This is a study of the target Protein ElaA, from Bacteria, and a nanobody whose residues are numbered sequentially along the chain shown.

Target sequence: MQWQSRRFSELSASTLYQLLRLRVDVFVVEQQCAYPELDGKDCHPDARHLLAYNDAGDLLAYARLLPPGLSYAEPSIGRVLVNPAFRQHGTGKALMKQAISLCQQYWPHQAIKIGAQEYLSSFYHALGFVAVSDMYLEDDIPHVDMLLSQQ

Starting nanobody, the first reference: QVQLVESGGGLVQAGGSLRLSCAVSGRTISSLLSGWFRQAPGKEREFVATITGRLGNTLYADSVKGRFTISRDTAKNMVFLQMNSLKIEDTALYYCAVAFNSGVLPYDDEEAYAYWGQGTQVTVSS

In silico complex, binder last:
């Protein structure tokens, strides 16, 4: 698995189209959830697009890393997905571990915040996140905010 | 408030057929992953089949490929499992399960499913 972390300006149009198509196919089309998935945060100069490739050059996984103050006071990880065509056990955990490591590198000495689907709380808890809000609905899907504390 | 009720289980002879139904309430299934899992006595619950949300792509466990067919009727908000060429080893409690796509978990992982029914018993006799 080959990792790349890119600023928006470092993405080719082809790579940008590929990752956005994957996000829309999963979060809008498959979930039948009409919302502005392209939310304007992708273009922020400090946003990072984390990509995983196999040796054949297929895009396996993606996450968006946002700086402090953009979505939350804390840096955040969002748009977390594994390509359905290559989805297998452990890939989502590997993606999150890499995303956490990069957030700690880019924005040291800060907690990391996520908005997680509530039923996936156990998945994120195994990575060290703990719930910090009550359940809320986002696009009619139950969510909870979770925090990975510094150290 | 998503609720699932399985039906259609029963006693059937080996080589026979049976059709399981799952009535889903509280959410339209067109936006959900829908799957069937089964648990034989003394064994872990195992994946049987899944059908994805809007696109309707399917995935099957190797042990049931070619014999079982998952389908749905979105107008009635129902998920089905057609089971043909049944074997004694297909005897199990069959569960319907649904979720929004997690984005990260494989469709054959029971942790990818948020809502579960109570199960319907299928017993295959010789």
């Amino acid at each position: 698995m080959q990792w790349q972390s890119r600023r928006f300006s470092e993405l080719s149009a082809s790579t940008l189209y590929q990752l956005l198509r994957l996000r829309v196919d999963v979060f809008v089309v498959e979930q039948q959830c009409a919302y502005p998935e392209l939310d304007g945060k992708d273009c922020h100069p400090d946003a990072r697009h984390l990509l995983a490739y196999n040796d054949a050059g297929d895009l396996l996984a993606y996450a968006r890393l946002l700086p402090p103050g953009l979505s939350y006071a804390e840096p955040s990880i969002g748009r977390v997905l594994v390509n359905p065509a290559f989805r297998q056990h452990g890939t989502g955990k590997a993606l999150m571990k890499q995303a956490i490591s990069l957030c700690q590198q880019y924005w040291p000495h800060q907690a990391i915040k996520i908005g997680a689907q509530e039923y996936l709380s156990s998945f994120y808890h195994a990575l060290g996140f703990v719930a910090v809000s009550d359940m809320y609905l986002e696009d009619d899907i139950p969510h909870v905010d979770m925090l990975l504390s510094q150290q | 408030q998503v609720q699932l009720v399985e039906s259609g289980g029963g006693l059937v002879q080996a080589g026979g057929s049976l059709r399981l139904s799952c009535a889903v309430s509280g959410r339209t299934i067109s936006s959900l992953l829908s799957g069937w899992f089964r648990q034989a006595p003394g064994k872990e619950r195992e994946f049987v089949a899944t059908i994805t949300g809007r696109l309707g792509n399917t995935l099957y466990a190797d042990s049931v490929k070619g014999r079982f067919t998952i389908s749905r009727d979105t107008a009635k908000n129902m998920v089905f499992l057609q089971m043909n060429s049944l074997k004694i080893e297909d005897t199990a409690l069959y569960y319907c399960a649904v979720a929004f796509n997690s984005g990260v978990l494989p469709y054959d992982d029971e942790e990818a499913y948020a809502y579960w029914g109570q199960g319907t018993q299928v017993t295959v006799s010789s």

The effects described here come from a structure prediction model, as do the structures themselves; none has been measured, and real binding may differ.

## Candidate 1: R27->I, G103->W, D109->E

In the nanobody's CDR1, R27 hydrogen-bonded to the backbone of target D140. In CDR3, G103 exchanged backbone hydrogen bonds with target V82 and also reached R87 through its backbone, while D109 lay against target H89. For R27->I, G103->W and D109->E together, the model expects binding to fall sharply. It found no dependable placement for the new side chains. Tryptophan's bulk at a site held through backbone contacts may have been costly, but the three substitutions cannot be separated. The reference stayed unchanged.

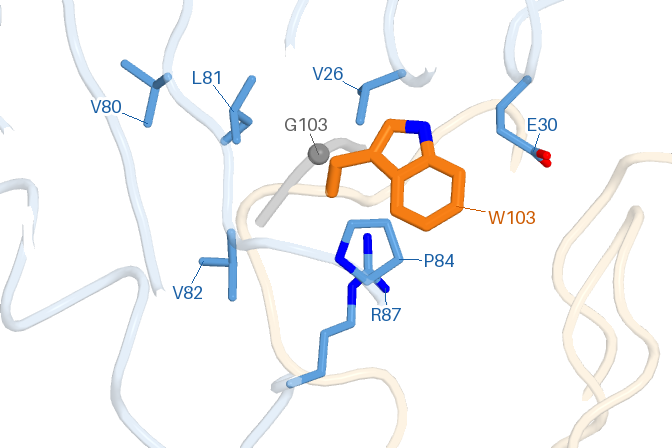
G103->W near target residues V82, P84 and R87, with the old side chain in gray, the new one in orange and the target's residues in blue. In every panel, a dashed line is a polar contact in that particular model; the text follows the consensus of the predictions, so the two can differ.

## Candidate 2: G53->A, Y107->L

G53, in CDR2, made a backbone hydrogen bond to target E30. Y107, in CDR3, only grazed target P84 and R87. Entry: G53->A with Y107->L, binder against the target, a predicted regression from the reference. No reliable new contacts were available to explain it. Both changes are modest in chemistry, and neither can be singled out. The starting nanobody remained the reference.

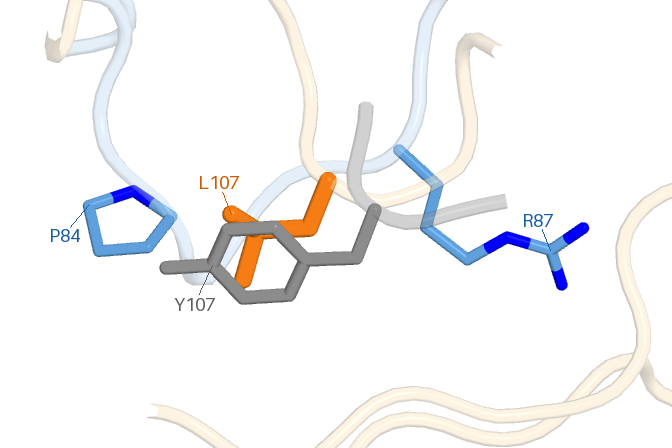
Y107->L beside target residues P84 and R87.

## Candidate 3: P106->E

P106, in CDR3, rested on target R87, Q88 and H89. Should P106->E be made, recognition of the target will deteriorate, according to the model. The position of the glutamate was too uncertain to interpret. Its negative charge might have been expected to suit nearby R87, so charge alone does not explain the result; the loss of proline's compact, nonpolar surface is one possible reason. The substitution was not carried forward.

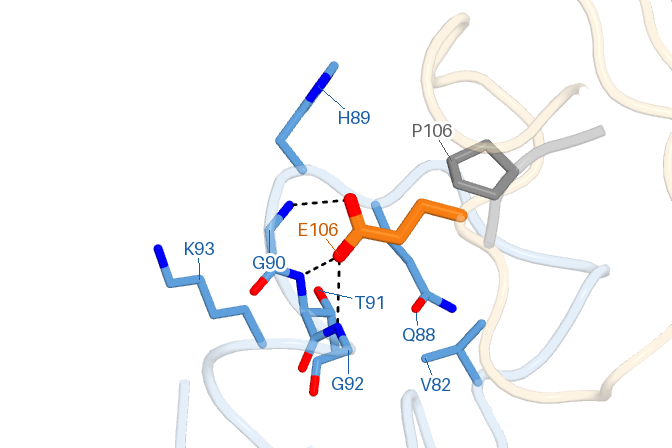
P106->E near target residues Q88, H89 and T91.

## Candidate 4: S31->T, F100->T, N101->S

S31, in CDR1, touched target Q32. In CDR3, F100 packed against target I141 and made a backbone hydrogen bond to Y119. N101 made backbone hydrogen bonds to Q31 and Q117, and another hydrogen bond to R87. Checked S31->T, F100->T and N101->S in silico; the set looks like a binder downgrade, and a large one. No trustworthy pose showed what replaced the old contacts. Threonine offers less nonpolar surface than phenylalanine, which may have weakened the fit near I141, though the three effects remain entangled. The reference did not change.

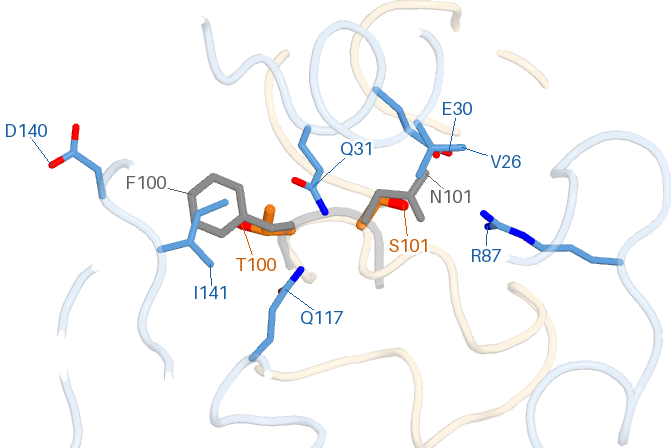
N101->S and F100->T near target residues Q31, R87, Q117 and I141.

## Candidate 5: A112->V

A112, late in CDR3, made a backbone hydrogen bond to target Y119. For A112->V, the model expects binding to fall sharply. The altered interface could not be placed with confidence. Because the original hydrogen bond came from the backbone, the likelier problem is valine's extra bulk, which may have disturbed the loop or its fit. Alanine was retained in the reference.

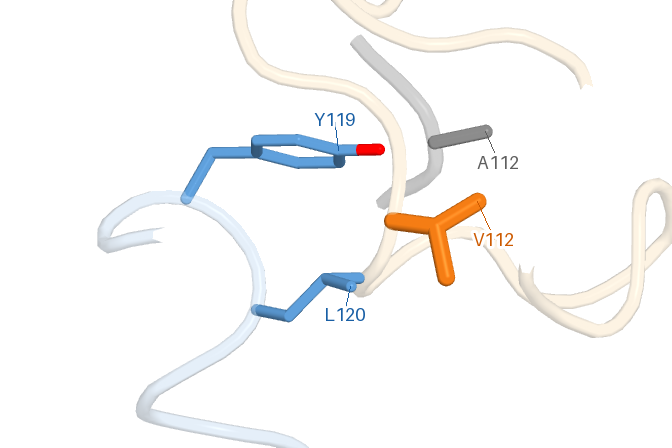
A112->V near target residues Y119 and L120.

## Candidate 6: N101->Y, Y107->L

Both positions are in CDR3. N101 made backbone hydrogen bonds to target Q31 and Q117 and a further hydrogen bond to R87; Y107 was only loosely in contact with P84 and R87. Entry: N101->Y with Y107->L, binder against the target, a predicted improvement on the reference. Y101 now lay against V26 and E30 and kept the backbone hydrogen bond to Q31, while L107 settled on P84. The added nonpolar contact probably outweighed the lost polar ones, although the two contributions cannot be divided. Both substitutions entered the new reference.

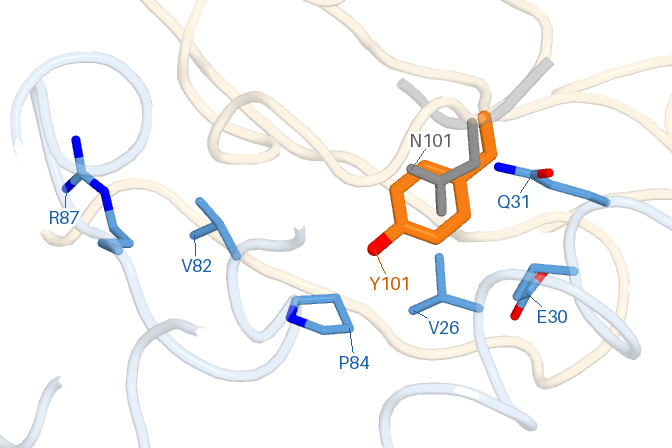
N101->Y near target residues V26, E30, Q31 and R87.

## Candidate 7: G53->H, F100->K, G103->I

In this reference, G53 in CDR2 still made its backbone hydrogen bond to target E30. In CDR3, F100 packed on target I141, and G103 held its paired backbone hydrogen bonds with V82. Should G53->H, F100->K and G103->I be made, recognition of the target will deteriorate markedly, the model predicts. It gave no dependable view of the new contacts. Placing a charged lysine where phenylalanine met nonpolar I141 is a plausible cost, but so is the added bulk at G103. The reference was kept.

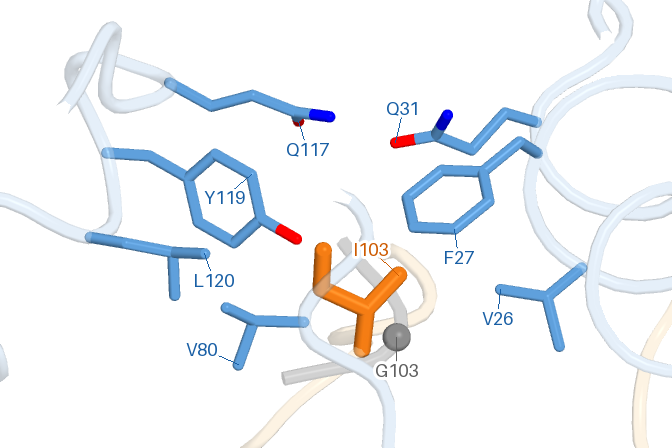
G103->I near target residues V80, Q117, Y119 and L120.

## Candidate 8: V104->T

V104, in CDR3, packed against target V80, L120 and F123. Checked V104->T in silico; it looks like a binder upgrade. T104 kept all three contacts, and neighboring L105 also touched L120. Threonine is close to valine in size, which may explain why the packing survived; the contacts do not fully explain the gain. T104 joined Y101 and L107 in the reference.

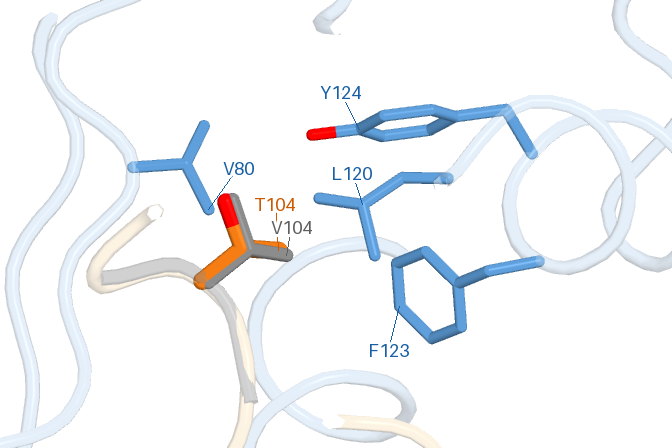
V104->T against target residues V80, L120 and F123.

## Candidate 9: L55->Y, S102->G

L55, in CDR2, packed on target D25, V29 and E30 and made a backbone hydrogen bond to E30. S102, in CDR3, touched target Y119. For L55->Y with S102->G, the model expects binding to fall sharply. The new arrangement was too uncertain to read. Tyrosine is larger than leucine, and glycine removes the serine side chain altogether; either change could have hurt the fit. Neither was carried forward.

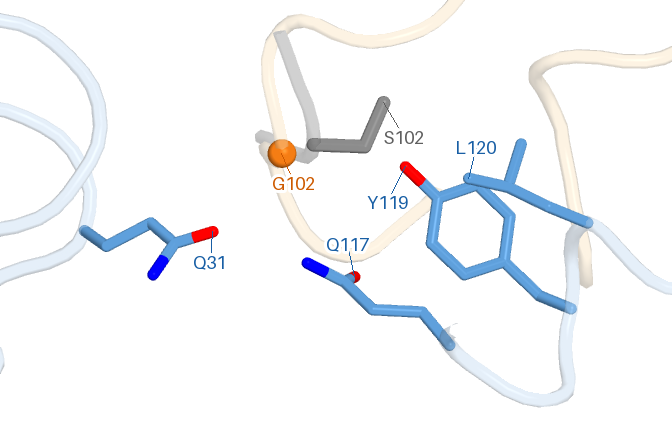
S102->G near target residues Q31, Q117, Y119 and L120.

## Candidate 10: Y101->W, L107->Q

Y101 lay against target V26 and E30, with a backbone hydrogen bond to Q31, and L107 covered target P84. Entry: Y101->W with L107->Q, binder against the target, a large predicted regression from the reference. W101 kept E30 and Q31 and gained P84, but lost V26. Q107 made only slight contact with P84 and R87, perhaps because its polar side chain suits proline less well. T104 gained a hydrogen bond to the backbone of V80, yet this did not rescue the candidate. The contacts alone do not account for so large a drop. Y101 and L107 stayed.

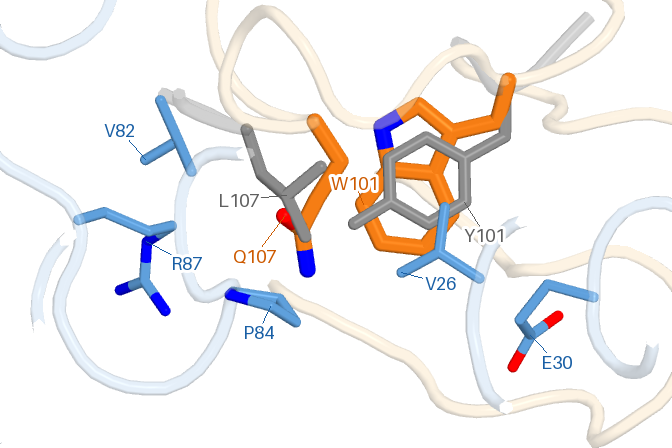
Y101->W and L107->Q near target residues V26, E30, P84 and R87.

## Candidate 11: T52->I, N57->S, A112->G

In CDR2, T52 both hydrogen-bonded to and packed on target E30, while N57 was only marginally in contact with it. In CDR3, A112 made its backbone hydrogen bond to Y119. Should T52->I, N57->S and A112->G be made, recognition of the target will deteriorate, by the model's estimate. I52 touched E30 and P84 but could not replace threonine's hydrogen bond. S57 gained one to E30, and G112 kept the bond to Y119. Nearby R54 lost its contacts with E30. Swapping a polar side chain for a nonpolar one beside acidic E30 may have contributed, but the effects are shared. The reference was unchanged.

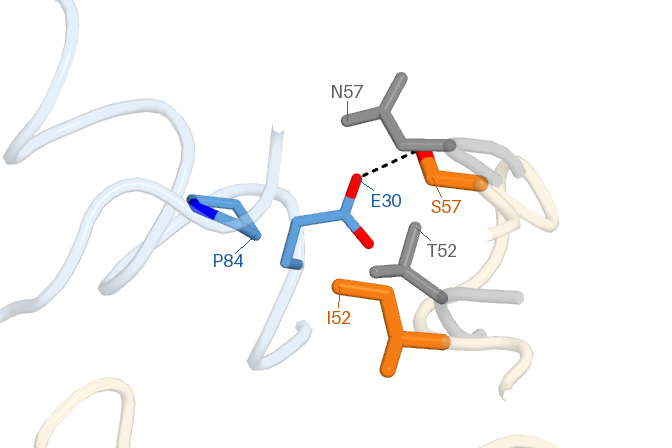
T52->I and N57->S near target residues E30 and P84.

## Candidate 12: L59->T, L107->W

L59, in CDR2, packed on target F86 and R87; L107, in CDR3, packed on P84. Checked L59->T and L107->W in silico; the pair looks like a binder downgrade, and a large one. No secure placement emerged for either new residue. Threonine's smaller nonpolar surface could weaken the contact with F86, while tryptophan may be too large beside P84. The pair leaves those possibilities unresolved, and both leucines stayed.

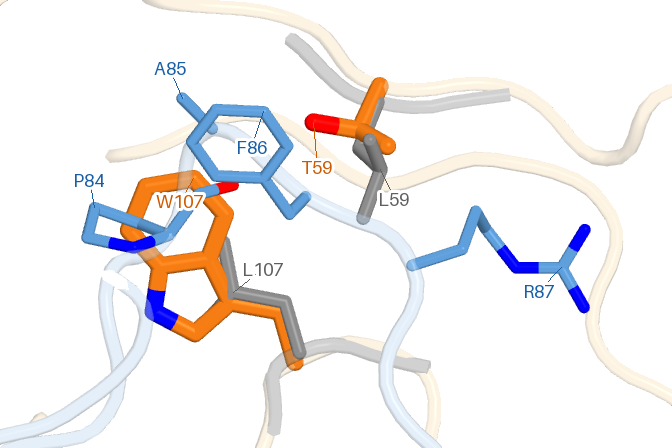
L59->T and L107->W laid onto the earlier design's pose, near target residues P84, F86 and R87.

## Candidate 13: L59->T, D108->T

L59 again covered target F86 and R87. D108, in CDR3, formed a salt bridge with R87 and hydrogen-bonded to the backbone of Q88. For L59->T with D108->T, the model expects binding to fall. T59 kept R87 but lost F86; T108 still touched R87 without the salt bridge. The binder's D62 formed a new salt bridge with R87, evidently not enough to compensate. Loss of D108's negative charge beside a positive arginine is a likely contributor, alongside the smaller side chain at 59. Neither substitution was kept.

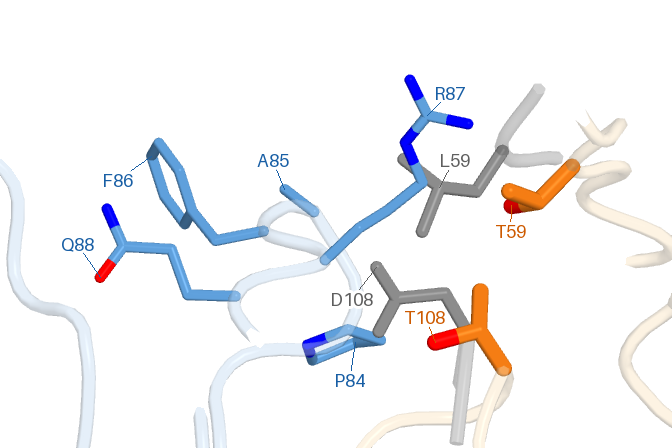
L59->T and D108->T near target residues F86, R87 and Q88.

## Candidate 14: G103->I, A112->K

Both positions are in CDR3, where G103 shared backbone hydrogen bonds with target V82 and A112 made one to Y119. Entry: G103->I with A112->K, binder against the target, a large predicted regression from the reference. The model could not place the new side chains reliably. Both are much bulkier than those they replaced, so crowding is a reasonable inference, though not one that can be assigned to either position. The reference kept G103 and A112.

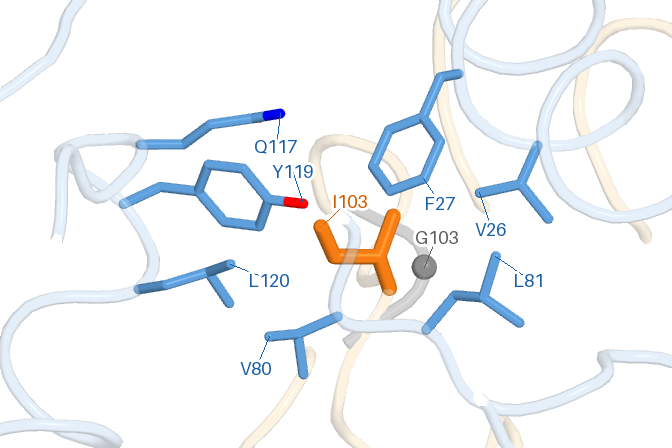
G103->I near target residues V80, L81, Y119 and L120.

## Candidate 15: G53->Q, N57->T, S102->T

In CDR2, G53 made a backbone hydrogen bond to target E30, and N57 barely met that residue. In CDR3, S102 touched Y119. Should G53->Q, N57->T and S102->T be made, recognition of the target will improve, the model predicts. Q53 kept the backbone bond, and its side chain added packing on E30 and a hydrogen bond to E30's backbone. T57 packed on P84 and A85. T102 contacted Q117, Y119 and L120, with backbone hydrogen bonds to Q31 and Q117. A112 and A114 lost their contacts with Y119. The broader contact probably helped, but the gain belongs to the set. All three substitutions were carried forward.

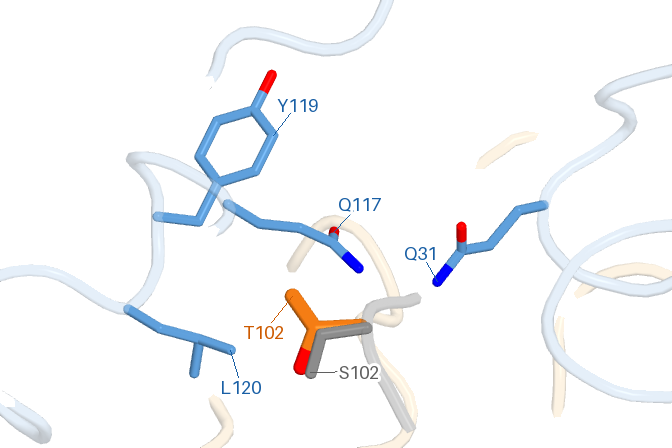
S102->T near target residues Q31, Q117, Y119 and L120.

## The best design

The last reference is the overall best, predicted to be far better than the starting nanobody. It carries G53->Q, N57->T, N101->Y, S102->T, V104->T and Y107->L.

Final nanobody: QVQLVESGGGLVQAGGSLRLSCAVSGRTISSLLSGWFRQAPGKEREFVATITQRLGTTLYADSVKGRFTISRDTAKNMVFLQMNSLKIEDTALYYCAVAFYTGTLPLDDEEAYAYWGQGTQVTVSS

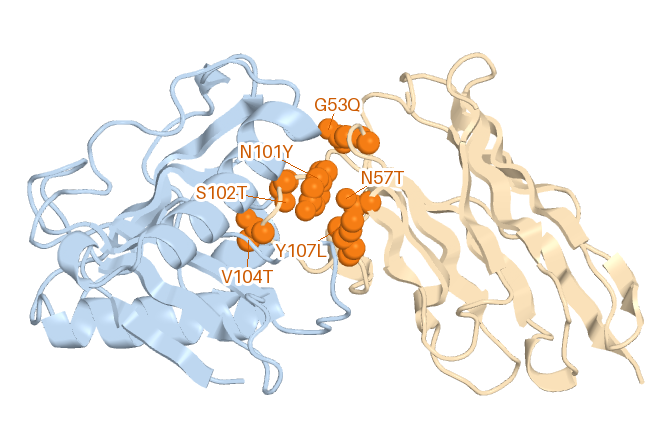
The whole final complex, with the target in pale blue, the binder in pale orange and the side chains that differ from the start as orange spheres.

## What this target wants from a binder

The predictions favor a CDR2 that surrounds target E30 with polar groups and close packing. T52 and Q53 suit this role, with L55 covering D25, V29 and E30. T57 and L59 extend the contact to P84, A85 and F86. Replacing L59 with threonine appeared only in losing pairs, so its own cost remains uncertain.

In CDR3, the predictions favor aromatic residues at 100 and 101: F100 meets I141, and Y101 meets V26 and E30. Aromaticity alone is not enough, since W101 appeared in a losing pair. T102 and T104 suit the stretch around Y119, L120 and F123; only T104 was supported by a substitution tested alone. L107 fits P84, but it accompanied both a loss and a gain, so its value seems to depend on its partners.

An acidic D108 suits basic R87. Bulk is best avoided at G103, where every larger residue tried came in a losing set, and at A112, where valine failed alone. P106 is also best kept, since glutamate there was predicted to weaken binding by itself.